# Shaping a minibinder against a Leptospira PIN domain protein

The surface that this binder covers on its target, a PIN domain protein from Leptospira, is made of helices and the loops between them. Acidic and basic side chains lie among nonpolar patches and exposed backbone. The binder, a 74-residue minibinder, lays two helices across this surface.

Target sequence: MTYVDTSVLVKLYYPETDSKKVSTFFEKRGKPISITNLHVLELENAFNLKLFRKEIQIQEIKLLRTDFESDLTNGILELKNVSGSESFQIAKDLSGKFTFKLGARSLDILHIAQAIFLKTEEFYSLDIKQIALAKTAGLKVIKPLA

Starting binder: SDGFADLSRRFLRNWEIINEGLNAAVAAELAQIARDLGDSEEGRALRAEIAARVARNEKRVRQFMAYFEEARRQ

Structure prediction before any mutation:
Amino acid sequence: MTYVDTSVLVKLYYPETDSKKVSTFFEKRGKPISITNLHVLELENAFNLKLFRKEIQIQEIKLLRTDFESDLTNGILELKNVSGSESFQIAKDLSGKFTFKLGARSLDILHIAQAIFLKTEEFYSLDIKQIALAKTAGLKVIKPLA
Amino acid sequence: SDGFADLSRRFLRNWEIINEGLNAAVAAELAQIARDLGDSEEGRALRAEIAARVARNEKRVRQFMAYFEEARRQ
Repeated sequence: MTYVDTSVLVKLYYPETDSKKVSTFFEKRGKPISITNLHVLELENAFNLKLFRKEIQIQEIKLLRTDFESDLTNGILELKNVSGSESFQIAKDLSGKFTFKLGARSLDILHIAQAIFLKTEEFYSLDIKQIALAKTAGLKVIKPLA
Repeated sequence: SDGFADLSRRFLRNWEIINEGLNAAVAAELAQIARDLGDSEEGRALRAEIAARVARNEKRVRQFMAYFEEARRQ
């Protein structure tokens, strides 16, 4: 099972630093990417933030949303169910163990907790702090740069 | 299926459409400022803010284009 942090997911839809390498990596890999409702929220918010910053126009956001929905329909993305009560308990345990020394933010911890709940095999990230948290939590971390 | 095969090509299409939209929006903003504010102090300040935003977006585009040109040579 493949779990990505949301910043990697954004690069598949919005052109920014490393977007070409990330897109090429997952194209060559050819396996579904598991996402959760937290990813859906964060992706939508990331698009709205780009609109606020005038890095995209409202009519072009529809293009990104269409690409995202198509990827769900075609099985490139797979939406996974996560138990809120179980994932929050895992997240609280991770916070108690690691936040005081790693400075982790709560949504970053929640992603690791959800990855653990889903028994993910590979955690994909380019964020130095998220990589450190994931490795410390015992996940196999991969940088998706082709 | 071809869904995975399109990830990198779709990205180039999206860049072109987004960049064209941003350029059109900048042109419309500048035209509106010229009509409403002309060479006023407020008009000059708004144009300076647009220029700063354009410069940041152009830096992102240059970084992307440099990577894209390198990838095409391989």

Every structure and binding verdict here comes from prediction rather than measurement. Each variant is made from, and compared with, the best design so far, called the parent.

## Charged patches and the loop around target P15

R53G removes a helix 2 arginine that rests against target K54, close to its like charge. The predicted verdict on binding is unfavorable, and the parent stays. The variant cannot be placed reliably on the target, so contacts offer no explanation. Lost packing, or glycine's tendency to loosen a helix, may outweigh any relief from repulsion.

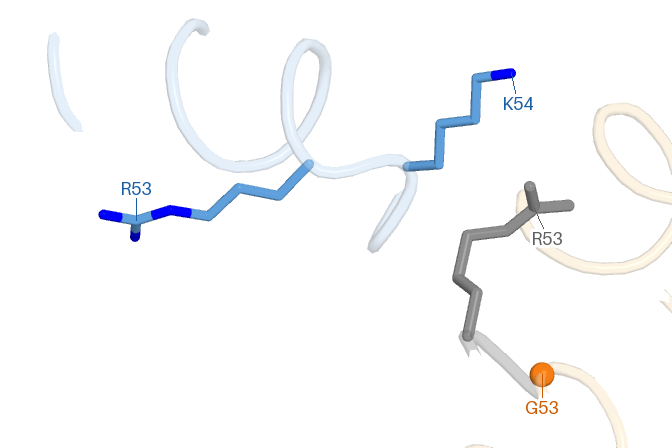
R53G laid onto the parent's pose, with the old side chain gray, the new residue orange, and target R53 and K54 blue. These views use one predicted model apiece and draw its polar contacts as dashes; the description keeps to bonds found in a majority of the models.

F4Y/R10N alters helix 1. Binder F4 lies against target G30, K31 and I76, while binder R10 touches target Y13 and D67, hydrogen bonds to the L12 backbone and forms a salt bridge with D71. Affinity is estimated to be far lower than the parent's, and no dependable pose emerges. A short, neutral asparagine cannot keep the salt bridge, though the added hydroxyl at position 4 may also cost something.

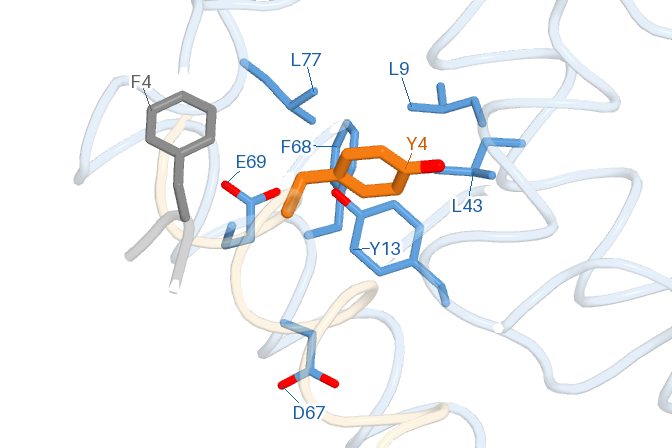
F4Y laid onto the parent's pose, with target residues including Y13, D67 and F68.

W15N/Y67E replaces two aromatics. Binder W15 sits on target P15, and binder Y67 lies along target K20 and K21, hydrogen bonding to the latter's backbone. This variant is predicted to engage the target more tightly, and it becomes the parent. Binder N15 still touches target P15, while binder E67 hydrogen bonds to the backbone of target D18 despite their like charges. A flexible, charged side chain may suit this polar edge better than a ring, but neither mutation is tested alone.

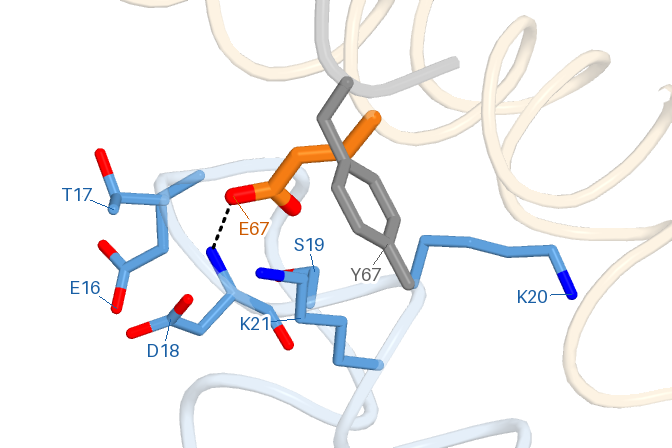
Y67E beside the target stretch from E16 to K21.

F4M/R10P changes binder F4, now touching target E27, G30, K31 and I76, and binder R10, which pairs with both target D67 and D71. Modelled binding is greatly diminished, and the mutations are dropped. With no trustworthy pose, the reason is conjecture: proline removes the charge and tends to disrupt a helix, and methionine may fill the ring's place poorly.

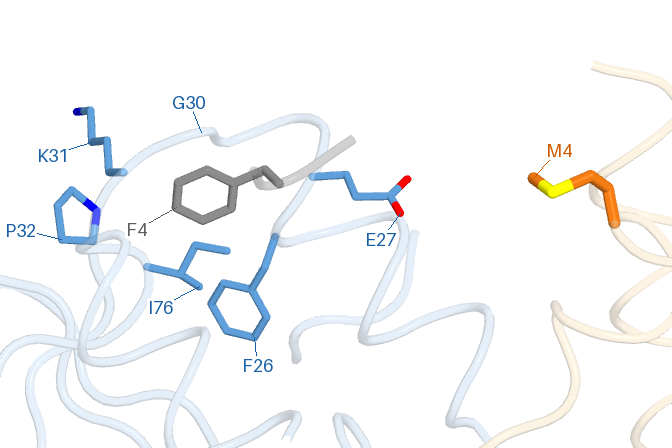
F4M laid onto the parent's pose, near target E27, G30, K31 and I76.

F64V shrinks a helix 2 residue that contacts target P15 and S19. The computed interaction benefits, and V64 is carried forward. The valine meets target P15 and E16. Elsewhere, binder N14 gains a hydrogen bond to the backbone of target Y13, and binder L7 trades a backbone hydrogen bond with target E27 for contact with F26. The smaller side chain may let helix 1 settle more comfortably.

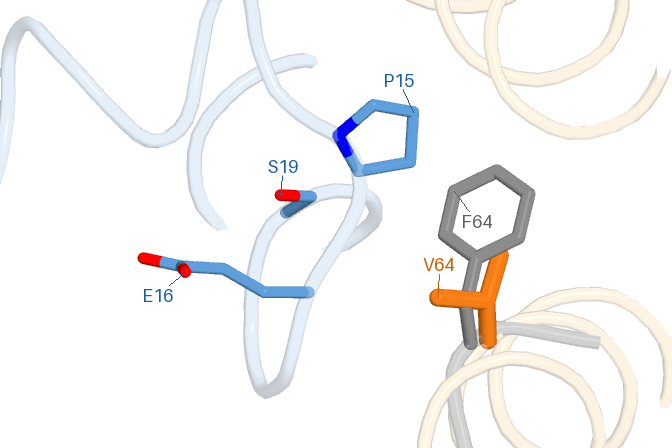
F64V with target P15, E16 and S19.

## Along helix 1

R10Y/L22N replaces the binder arginine that pairs with target D67 and D71, along with a leucine lying against target E55 and I56. The predicted effect on binding is strongly unfavorable, so the parent is kept. The variant's placement is uncertain. Tyrosine cannot balance the acidic pair and asparagine offers less nonpolar surface than leucine, so either could be responsible.

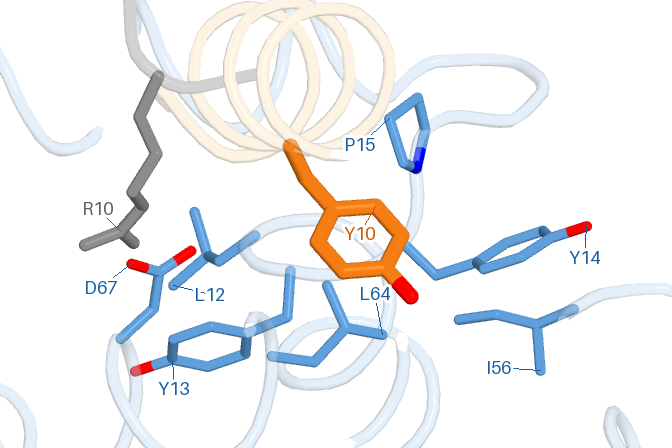
R10Y laid onto the parent's pose, near target L12, Y13 and D67.

F11L/L22F in effect moves a ring along helix 1. Binder F11 touches target P15 and K20, and binder L22 touches target E55 and I56. The computed verdict is strongly favorable, making this the new parent. Binder L11 fits against target P15 and S19, and binder F22 against target E55. Binder L7 and S8 gain hydrogen bonds to target E27 and S23 respectively, though binder R10 loses its bond to the target L12 backbone. Less bulk near target P15 may again help, but the ring at position 22 could matter as much.

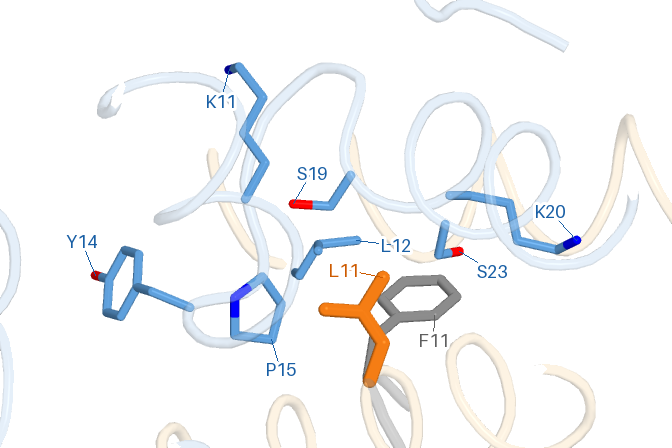
F11L among target residues including P15, S19 and K20.

## The rim near target T17, Q57 and L63

A5K/Q63Y changes binder A5, which only grazes target E27, and binder Q63, which hydrogen bonds to target T17. Estimated affinity is close to the parent's, and the pair is not adopted. Each new side chain merely brushes its predecessor's partner. The hydrogen bond to target T17 disappears, suggesting that it contributes little.

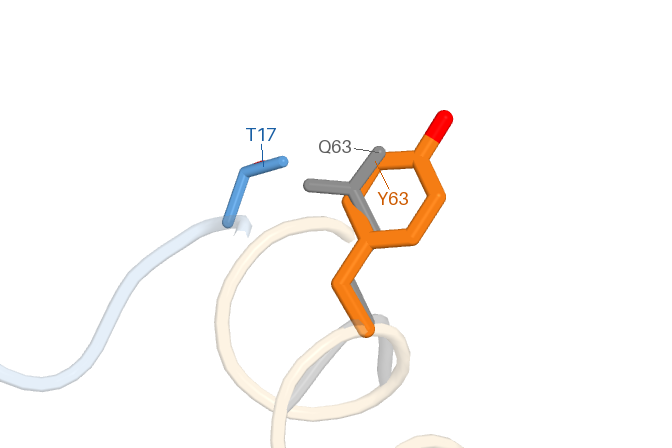
Q63Y next to target T17.

A25V/E67I enlarges binder A25, which rests on target Q57, and replaces binder E67, which by now hydrogen bonds to the backbone of target D18, S19 and K20. This binder is expected to hold the target less tightly than the parent does. The valine keeps the contact with target Q57, while the isoleucine leans on target T17 and K20 without hydrogen bonding. A nonpolar group may suit this edge poorly, and both new residues are beta-branched, which helices tend to disfavor.

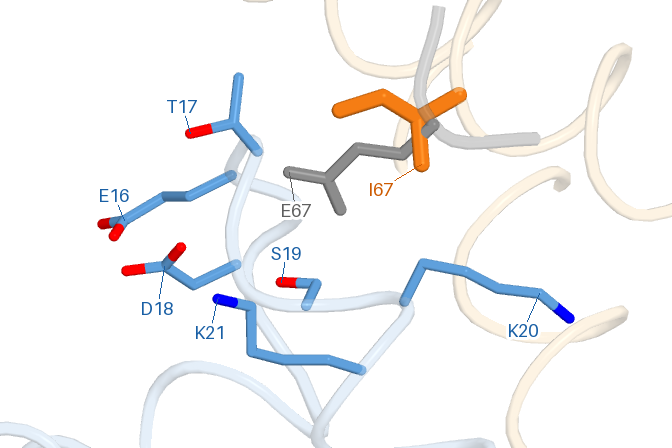
E67I with target T17, D18, S19 and K20.

I17A trims a helix 1 side chain that lies on target L63. Predicted binding is preserved, and the parent keeps its isoleucine. The alanine scarcely reaches target E60 and L63, while binder N14 picks up contact with target L64. The packing at position 17 therefore seems dispensable.

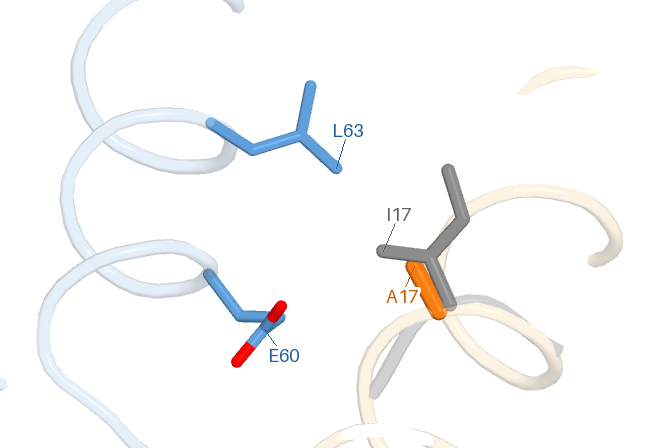
I17A facing target E60 and L63.

## The first turns of helix 1 and the far end of helix 2

L7S/V64N makes two nonpolar positions polar. Binder L7 touches target F26 and E27, with a backbone hydrogen bond to the latter, and binder V64 touches target P15 and E16. The modelled interaction suffers badly. The serine retains contact only with target E27, while the asparagine keeps both neighbors and adds a hydrogen bond to the target P15 backbone. That bond probably cannot repay the loss of hydrophobic packing at one or both sites.

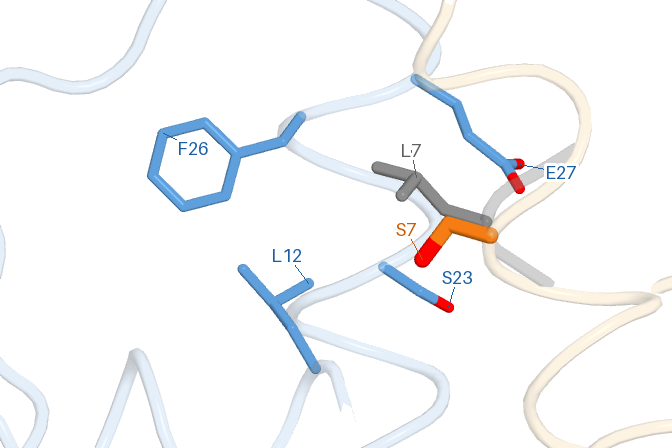
L7S with target L12, S23, F26 and E27.

R10K/N15R changes binder R10, which lies on target Y13 and bridges to D67 and D71, and binder N15, which touches target P15. The computed effect on binding is strongly unfavorable. The lysine keeps the salt bridge to target D71 but loses the one to D67 and the contact with Y13. Binder R15 still meets target P15. Arginine's broad, flat tip may do more at position 10 than charge alone can, although the new charge and bulk at position 15 could share the blame.

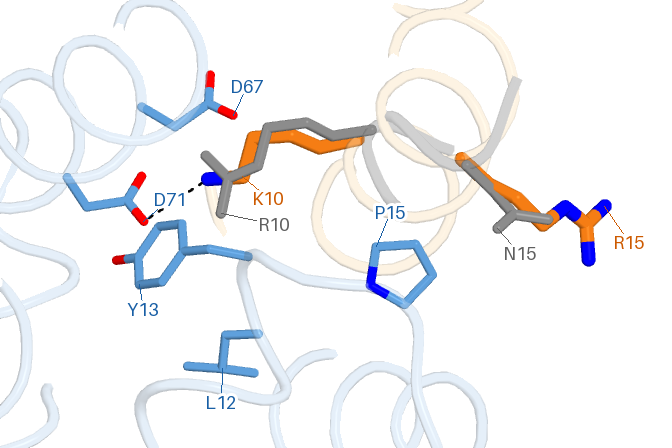
R10K/N15R with target Y13, P15, D67 and D71.

A5K now appears alone, replacing the binder alanine at the fringe of target E27. The predicted verdict is neutral, and the parent stands. The lysine hardly touches the glutamate and forms no salt bridge, a reminder that nearby opposite charges need not pair. This also suggests that A5K was not masking an effect of Q63Y earlier.

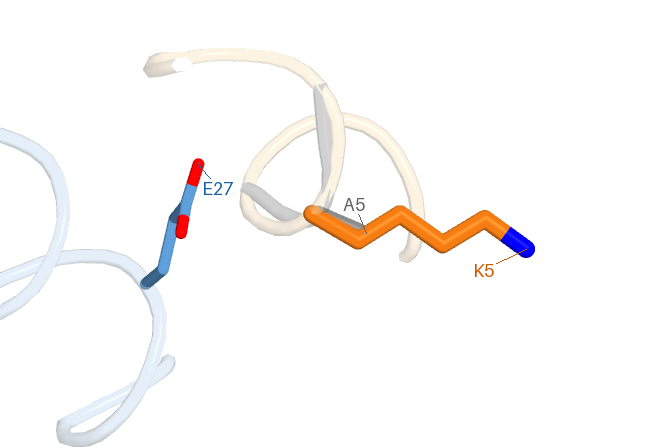
A5K beside target E27.

E67R reverses the charge of the binder residue that hydrogen bonds to the target backbone from D18 to K20. Affinity is estimated to be about the same as the parent's, so the glutamate remains. The arginine lies against target T17 and K20 without those bonds. Relief from repulsion by target D18 may offset their loss, or the site may simply accept a long, charged side chain of either sign.

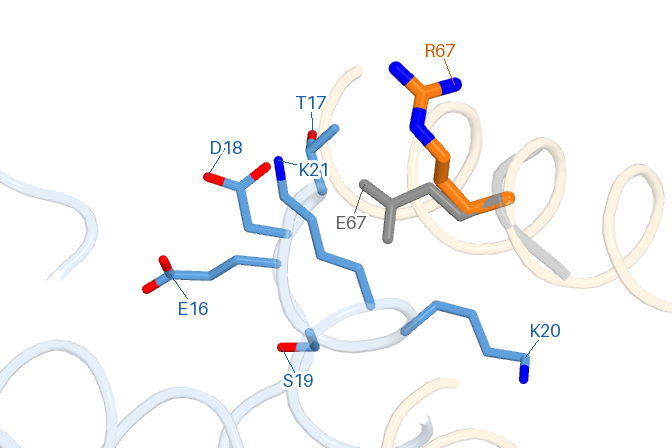
E67R alongside target residues E16 through K21.

S8A removes the hydroxyl from a binder serine that touches target K20 and hydrogen bonds to S23 and E27. The variant is predicted to engage the target less tightly than the parent. Of those contacts, alanine keeps only a backbone hydrogen bond to target E27. Because the mutation comes alone, it points to the value of a polar side chain at position 8.

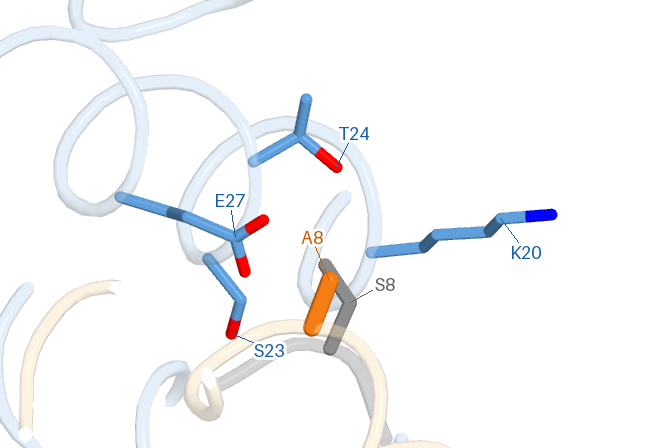
S8A with target K20, S23, T24 and E27.

## The middle of helix 1 and the surface around target K20

N14R/I18R introduces two arginines. Binder N14 touches target P15 and hydrogen bonds to D67 and the Y13 backbone, while binder I18 nestles among target Y14, P15, I56 and E60. Computed binding is sharply diminished, and no reliable pose is found. Despite the acidic residues nearby, there may be too little room for a long, charged side chain at one or both positions.

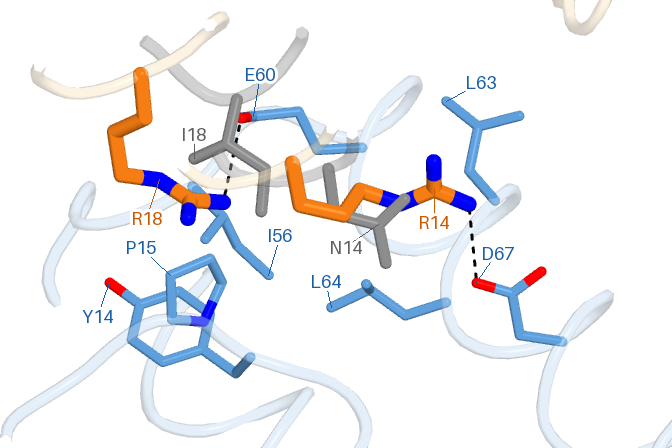
N14R/I18R laid onto the parent's pose, near target Y14, P15, I56, E60 and D67.

A5S/S8D changes binder A5, at the edge of target E27, and binder S8, which contacts target K20, S23 and E27. The predicted interaction is essentially unaffected, and the parent is retained. Binder S5 now rests on target E27, and binder D8 keeps the hydrogen bond to target S23 while forming a salt bridge with K20. Binder F4, however, loses contact with target G30, K31 and I76. Gains and losses may cancel, and the result fits a preference for a small polar residue at position 8.

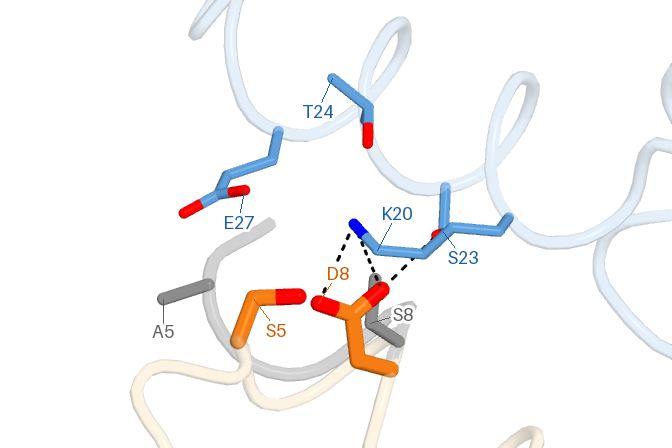
A5S/S8D with target K20, S23, T24 and E27.

E67H/A71Y places rings at binder E67, which bonds to the target backbone from D18 to K20, and at binder A71, which touches target K20. The expected effect on binding is unfavorable, and neither is kept. The histidine hydrogen bonds to the backbone of target T17 instead, both rings lie against target K20, and binder S8 loses its contact with that lysine. Crowding there is a plausible cause, though the two mutations cannot be separated.

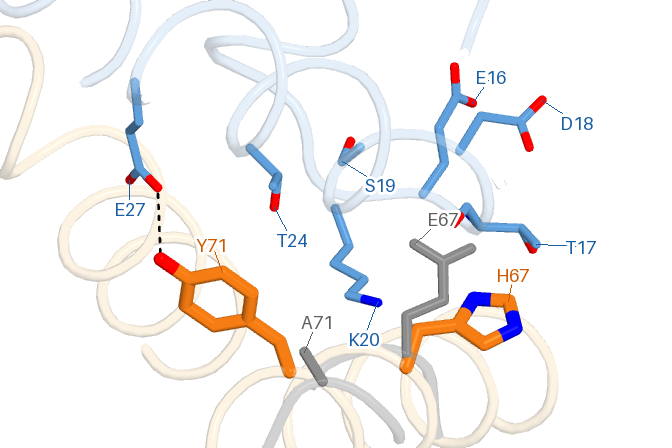
E67H/A71Y with target residues including T17, D18 and K20.

## What this surface asks of a binder

The best design overall carries F11L/W15N/L22F/F64V/Y67E and is predicted to bind far better than the start.

Final binder: SDGFADLSRRLLRNNEIINEGFNAAVAAELAQIARDLGDSEEGRALRAEIAARVARNEKRVRQVMAEFEEARRQ

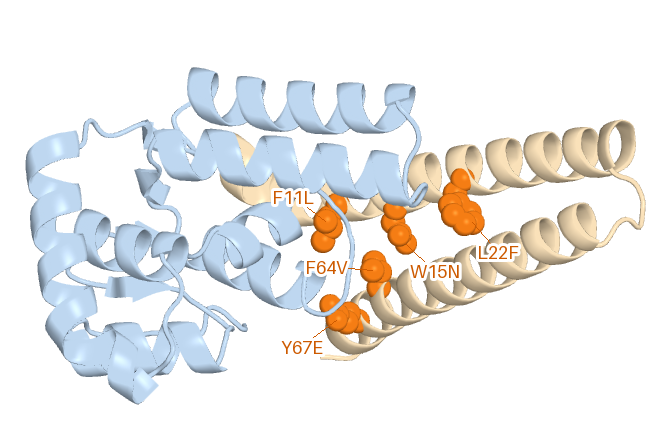
The whole final complex, with the target pale blue, the binder pale orange and the side chains that differ from the start as orange spheres.

The predictions favor an interface carried mainly by helix 1. They prefer arginine at binder position 10, facing target D67 and D71: every variant replacing it fares far worse, although each has a second mutation. They also favor a small hydrogen-bonding residue at position 8. On the evidence of paired mutations, nonpolar side chains suit positions 7 and 18, asparagine suits 14 and 15, and leucine at 11 works well with phenylalanine at 22.

On helix 2, the predictions favor compact valine over phenylalanine at position 64, beside target P15, and a long, charged residue at 67, whether glutamate or arginine. Binder positions 5, 17 and 63 tolerate the changes tried. The models argue against glycine at 53 and alanine at 8 and, less directly, against making 7 and 64 polar, putting arginines at 14 and 18, or crowding target K20 with rings at 67 and 71.